Designing a nanobody against a Saccharothrix anti-sigma factor antagonist

The starting design is a 116-residue nanobody that sits against helices and neighbouring loops of its target, an anti-sigma factor antagonist from Saccharothrix. All structures and binding effects here come from computation, not measurement.

Target: MVDPVAGVTATITLHRSVSVVVVRGEVDAATVPVVHTALSAELDRHPRRLVVDLTGVEFIDPTGLRLLADTTQRGERSGTAVAVSASHLAVLRPMRLTGLDQAMTVRGSVDEAVTELLARRSG

Starting design: EVQLVESGGGLVQAGGSLRLFCAASGFTPPFILTAWLRQAPGKRREWVALINSRGETAYADSVKDRFTISRDNAKNTVSLQMNSLKPEDTAIYFCARLLPDLNVLWGQGTQVTVSS

Numbering runs sequentially along each chain rather than by an antibody scheme. The binder's framework supplies much of the interface. Its W47 lies against target F59, I60, D61, P62, A90 and P94, hydrogen bonding to the backbones of I60 and A90. Binder L37 rests on target F59, W106 covers target D61 and P62, and R44 forms a salt bridge with target E26. Of the binder's variable loops, CDR1 and CDR2 gather around target R93, P94, L97 and T98, while CDR3 reaches target P62 and R66. Every mutation below is in the binder, and the starting design is the first running best.

1. Problem: Does binding survive L33->G in CDR1, with L98->F and V104->W in CDR3, intact? Solution: No, it is predicted to weaken greatly. Before the change, binder L33 rests on target L97 and T98, L98 grazes target P62 and T98, and V104 lies against P62. The variant has no reliable placement on the target. Removing a nonpolar side chain while enlarging others may spoil the fit, but no single mutation can be blamed.

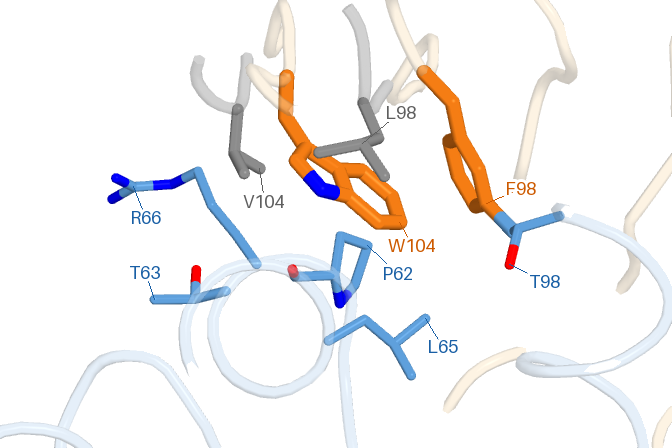
V104->W and L98->F near target P62, T63, L65, R66 and T98, with old side chains gray, new ones orange and target residues blue. Dashes in these pictures mark polar contacts in a single prediction; the text follows the consensus of the predictions, so the two can differ.

2. Problem: How would N52->V in CDR2 change the interaction with the target? Solution: It is predicted to weaken it sharply. Binder N52 lies against target L97 and hydrogen bonds to its backbone, whereas with valine the binding arrangement becomes uncertain. Valine is similar in size but has no side-chain hydrogen-bond donor, which suggests that the bond matters.

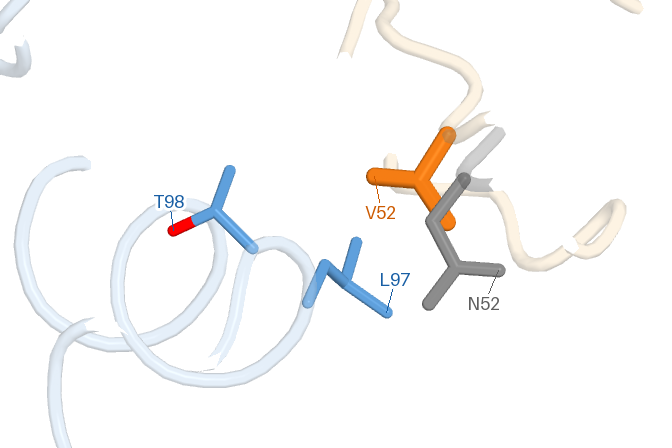
N52->V beside target L97 and T98.

3. Problem: Would N52->Y, at the same CDR2 position, likely compromise the binder's hold on the target? Solution: Yes, severely, according to the prediction. The asparagine's contact with target L97 gives way to a complex that cannot be modelled with confidence. Tyrosine can donate a hydrogen bond, but from the far end of a large ring, so it probably cannot stand in for the short amide.

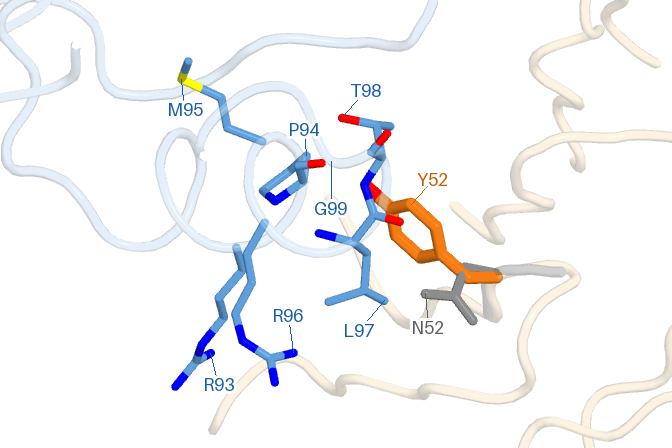
N52->Y, with the variant laid onto the earlier design's pose, beside target R93 through G99.

4. Problem: Does D101->N in CDR3 leave the binder binding better or worse than the running best? Solution: Neither; predicted binding looks about equal. Neither side chain keeps a lasting contact with the target, so the negative charge here appears dispensable. The mutation is not carried forward.

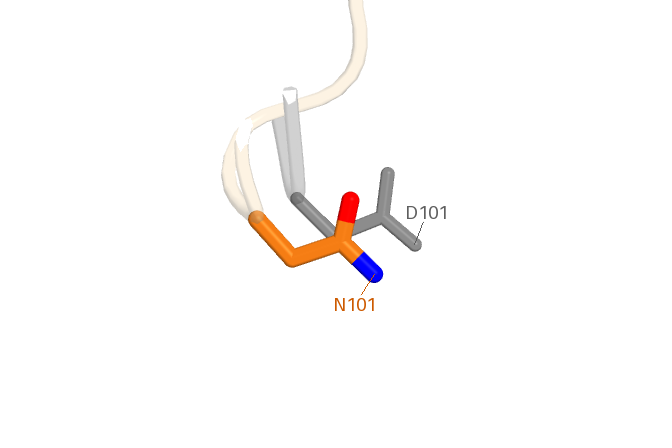
D101->N, with no target residue close enough to be drawn.

5. Problem: Does binding survive Y59->D in CDR2 intact? Solution: Yes, it is computed to stay about the same. Binder residue 59 hydrogen bonds to target R93 through its own backbone both before and after. That bond needs no particular side chain, which may explain why a small acid can replace an aromatic ring. The starting design remains the running best.

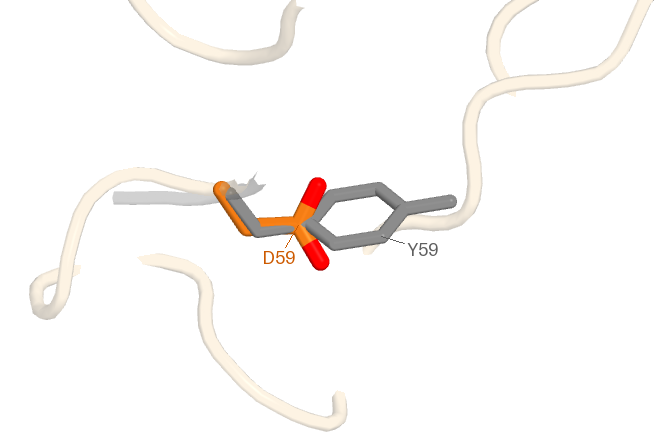
Y59->D, with no target residue near enough to appear.

6. Problem: How would I32->P in CDR1, N52->S in CDR2 and L98->F in CDR3 change the interaction? Solution: They are expected to weaken it greatly. In the running best, I32 rests on target T98, N52 bonds to the backbone of target L97, and L98 skims target P62 and T98. No dependable arrangement emerges for the variant. Losing N52 is a plausible cause, given variants 2 and 3, though proline's backbone constraint or phenylalanine's bulk could contribute.

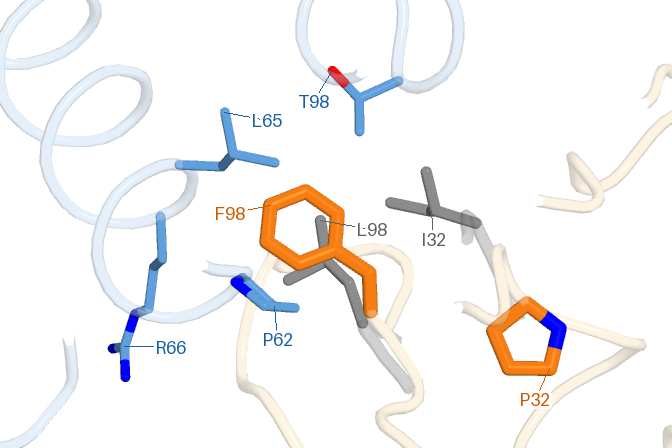
L98->F and I32->P with target P62, L65, R66 and T98.

7. Problem: Would A58->L in CDR2, with D101->N in CDR3, likely compromise the binder's hold? Solution: Yes, the modelled hold loosens. Leucine meets target R93 and L97 just as alanine does, and residue 101 still has no stable contact. Elsewhere, binder W47 loses its packing and hydrogen bond with target A90, and binder Y59 loses its backbone bond to R93. Since D101->N alone changes little, the larger residue at 58 is the likelier cause, perhaps through crowding in these surroundings.

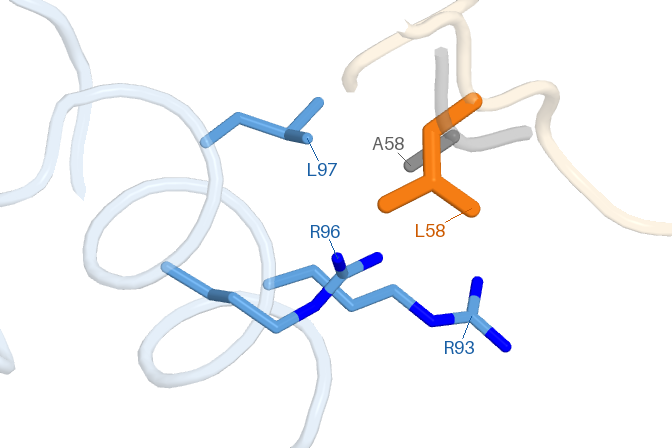
A58->L beside target R93, R96 and L97.

8. Problem: Do I32->L in CDR1, with L50->A and A58->L in CDR2, leave binding better or worse than in the running best? Solution: Better, by prediction, and this variant becomes the running best. Binder residue 50 goes from lying against target P94 and L97 to just brushing L97, while residue 58 adds P94 to its contacts with R93 and L97. Residue 32 trades its packing on target T98 for a light touch on L97 and T98. Binder L37 gains packing on target P62, and L98 on T98, but W47 lets go of target A90 and L102 stops packing on target R66. Shrinking residue 50 may make room for leucine at 58, although this variant cannot separate the three mutations.

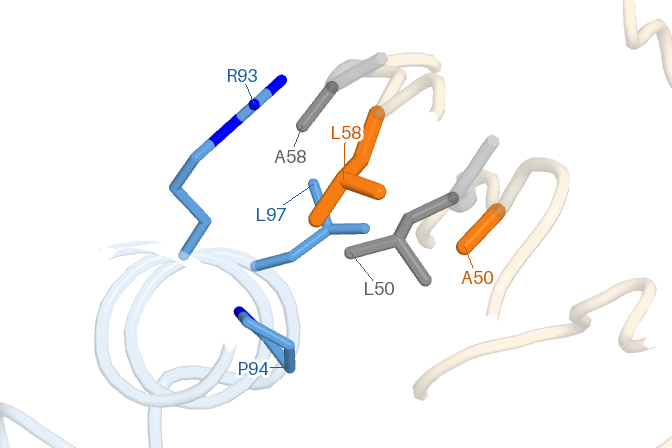
A58->L and L50->A beside target R93, P94 and L97.

9. Problem: Does binding survive A50->L and L58->A in CDR2 intact? Solution: No, it is predicted to weaken. These reversions leave only I32->L in place. Binder L50 again meets target P94 and L97, while residue 58 gives up P94. Binder W47 regains packing on target A90, but W106 loses a hydrogen bond to target T63. The pairing of small 50 with larger 58 therefore appears to contribute to the previous gain, and it stays.

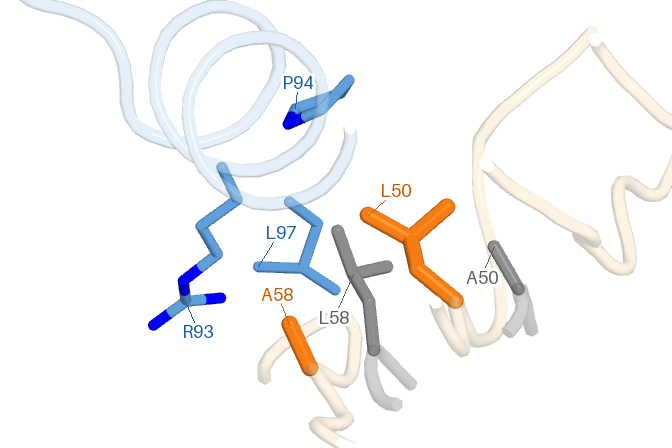
L58->A and A50->L with target R93, P94 and L97.

10. Problem: How would S53->G in CDR2 change the interaction? Solution: It is predicted to strengthen it, and the mutation joins the running best. Neither serine nor glycine touches the target consistently, so contacts do not explain the gain. Glycine allows unusual backbone angles and might help the loop settle next to binder N52.

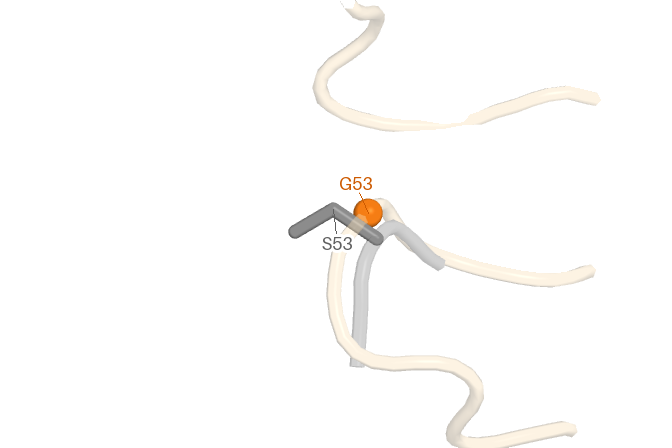
S53->G, with no target residue close enough to be shown.

11. Problem: Would I51->W in CDR2 likely compromise the binder's hold? Solution: Yes, a weaker hold is expected. Both side chains only graze target L97, and binder R44 even gains a salt bridge with target E58. The contacts do not account for the loss, though the bulky ring may disturb the binder's own packing.

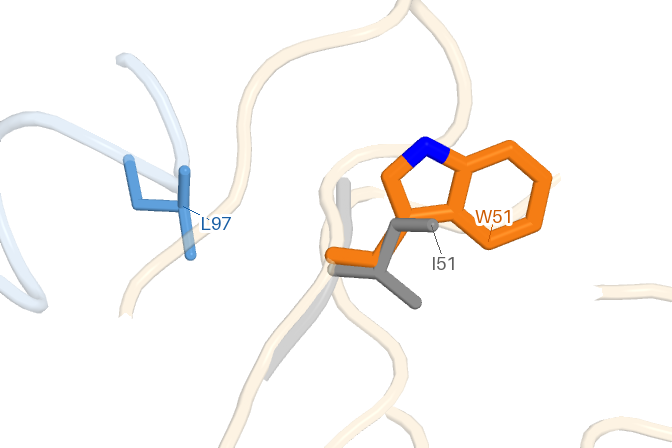
I51->W near target L97.

12. Problem: Do L32->D in CDR1, A50->S in CDR2 and L98->A in CDR3 leave binding better or worse than in the running best? Solution: Far worse, as computed. Beforehand, binder L32 lightly touches target L97 and T98, A50 brushes L97, and L98 rests on T98. Afterwards the binder cannot be placed reliably. Each mutation adds polarity or removes nonpolar surface near a largely nonpolar patch, a plausible cost, but their separate effects are unknown.

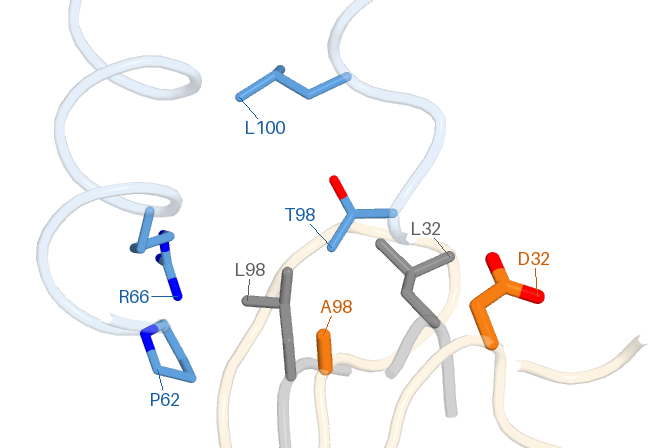
L98->A and L32->D with target P62, R66, T98 and L100.

13. Problem: Does binding survive L58->F in CDR2 intact? Solution: No, modelled binding weakens. Leucine reaches target R93, P94 and L97, whereas phenylalanine keeps only R93, and binder W47 stops packing against target I60. Both side chains are hydrophobic, so shape probably matters: a flat, rigid ring seems to fit here less well than branched leucine.

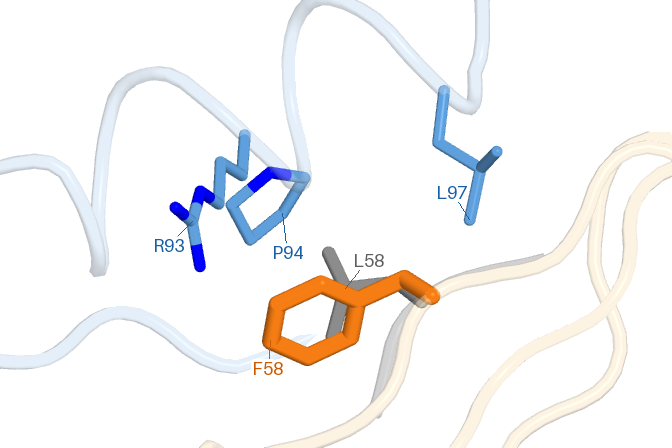
L58->F beside target R93, P94 and L97.

14. Problem: How would R54->D in CDR2 and P100->T in CDR3 change the interaction? Solution: They are predicted to strengthen it, and both enter the running best. Neither position has a persistent target contact before or after, but binder L98 shifts its packing from target T98 to R66. Replacing proline may let CDR3 relax, and the charge reversal may suit a site bearing arginines. Both ideas are inferences, and neither mutation can take the credit alone.

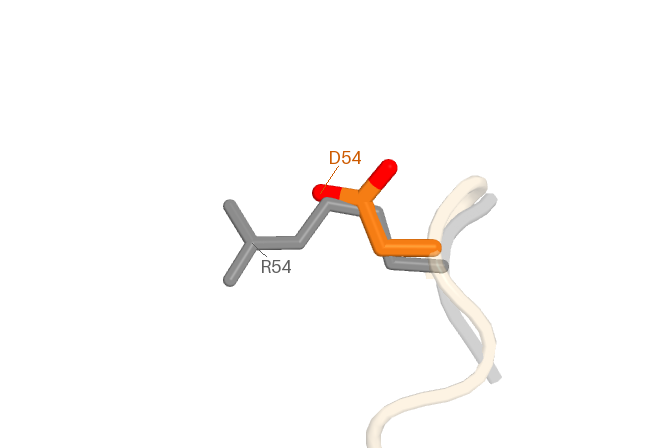
R54->D, with no target residue near enough to be drawn.

15. Problem: Would N52->V and T57->N in CDR2, with V104->R in CDR3, likely compromise the binder's hold? Solution: Yes, the predicted loss is large. In the running best, N52 bonds to the backbone of target L97, T57 skims that residue, and V104 lies against target P62 and R66. The variant's position on the target is unresolved. N52->V is already damaging alone in variant 2, and an arginine beside target R66 could add charge repulsion.

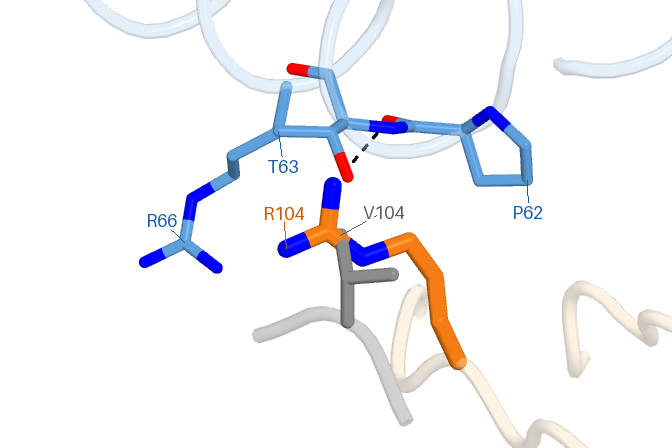
V104->R beside target P62, T63 and R66.

16. Problem: Do N52->L in CDR2, with L98->Q and N103->H in CDR3, leave binding better or worse than in the running best? Solution: Much worse, by prediction. Binder N52 starts out bonded to target L97, with L98 against target R66 and N103 just reaching it. No trustworthy arrangement is found for the variant. Leucine cannot supply the amide's hydrogen bond, which fits the other losses at 52, although the CDR3 mutations may share the blame.

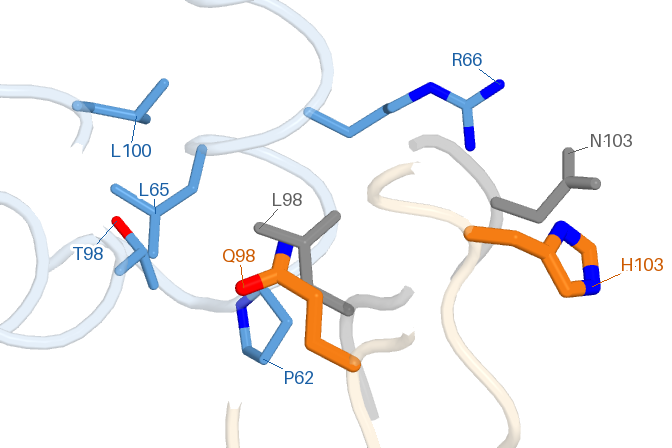
L98->Q and N103->H with target P62, L65, R66, T98 and L100.

The best design overall is variant 14, which carries I32->L, L50->A, S53->G, R54->D, A58->L and P100->T. It is predicted to bind far better than the starting design, and its interface is modelled with confidence.

Final design: EVQLVESGGGLVQAGGSLRLFCAASGFTPPFLLTAWLRQAPGKRREWVAAINGDGETLYADSVKDRFTISRDNAKNTVSLQMNSLKPEDTAIYFCARLLTDLNVLWGQGTQVTVSS

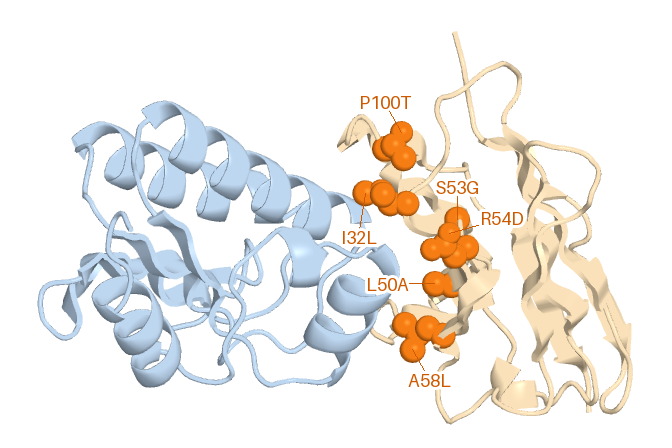
The whole final complex, with the target pale blue, the binder pale orange and the side chains that differ from the start as orange spheres.

The predictions favor a binder that covers target F59 through P62 with aromatic and nonpolar side chains. In the final design, framework L37, W47 and W106 do this, with W47 hydrogen bonding to the backbone of target I60, W106 bonding to target T63, and R44 pairing with target E26. No variant alters these positions, so their importance is inferred from contacts alone. In CDR3, compact nonpolar A96 and V104 meet target P62, L98 and V104 lie along target R66, and L102 bonds to R66 through its backbone while resting on target A69.

Around target R93 to T98, the predictions favor asparagine at binder position 52 for the bond to the L97 backbone, and leucine at 58 paired with alanine at 50. Binder L33 covers target L97 and T98, and E56 also rests on L97. Away from direct contact, glycine at 53 is favored, as is the combination of aspartate at 54 and threonine at 100. The predictions argue against replacing N52, placing large aromatic rings at 51 or 58, and having leucine at both 50 and 58. More tentatively, since the evidence comes from combined mutations, they discourage stripping nonpolar surface from 32, 33 and 98 or adding bulk or positive charge at 104.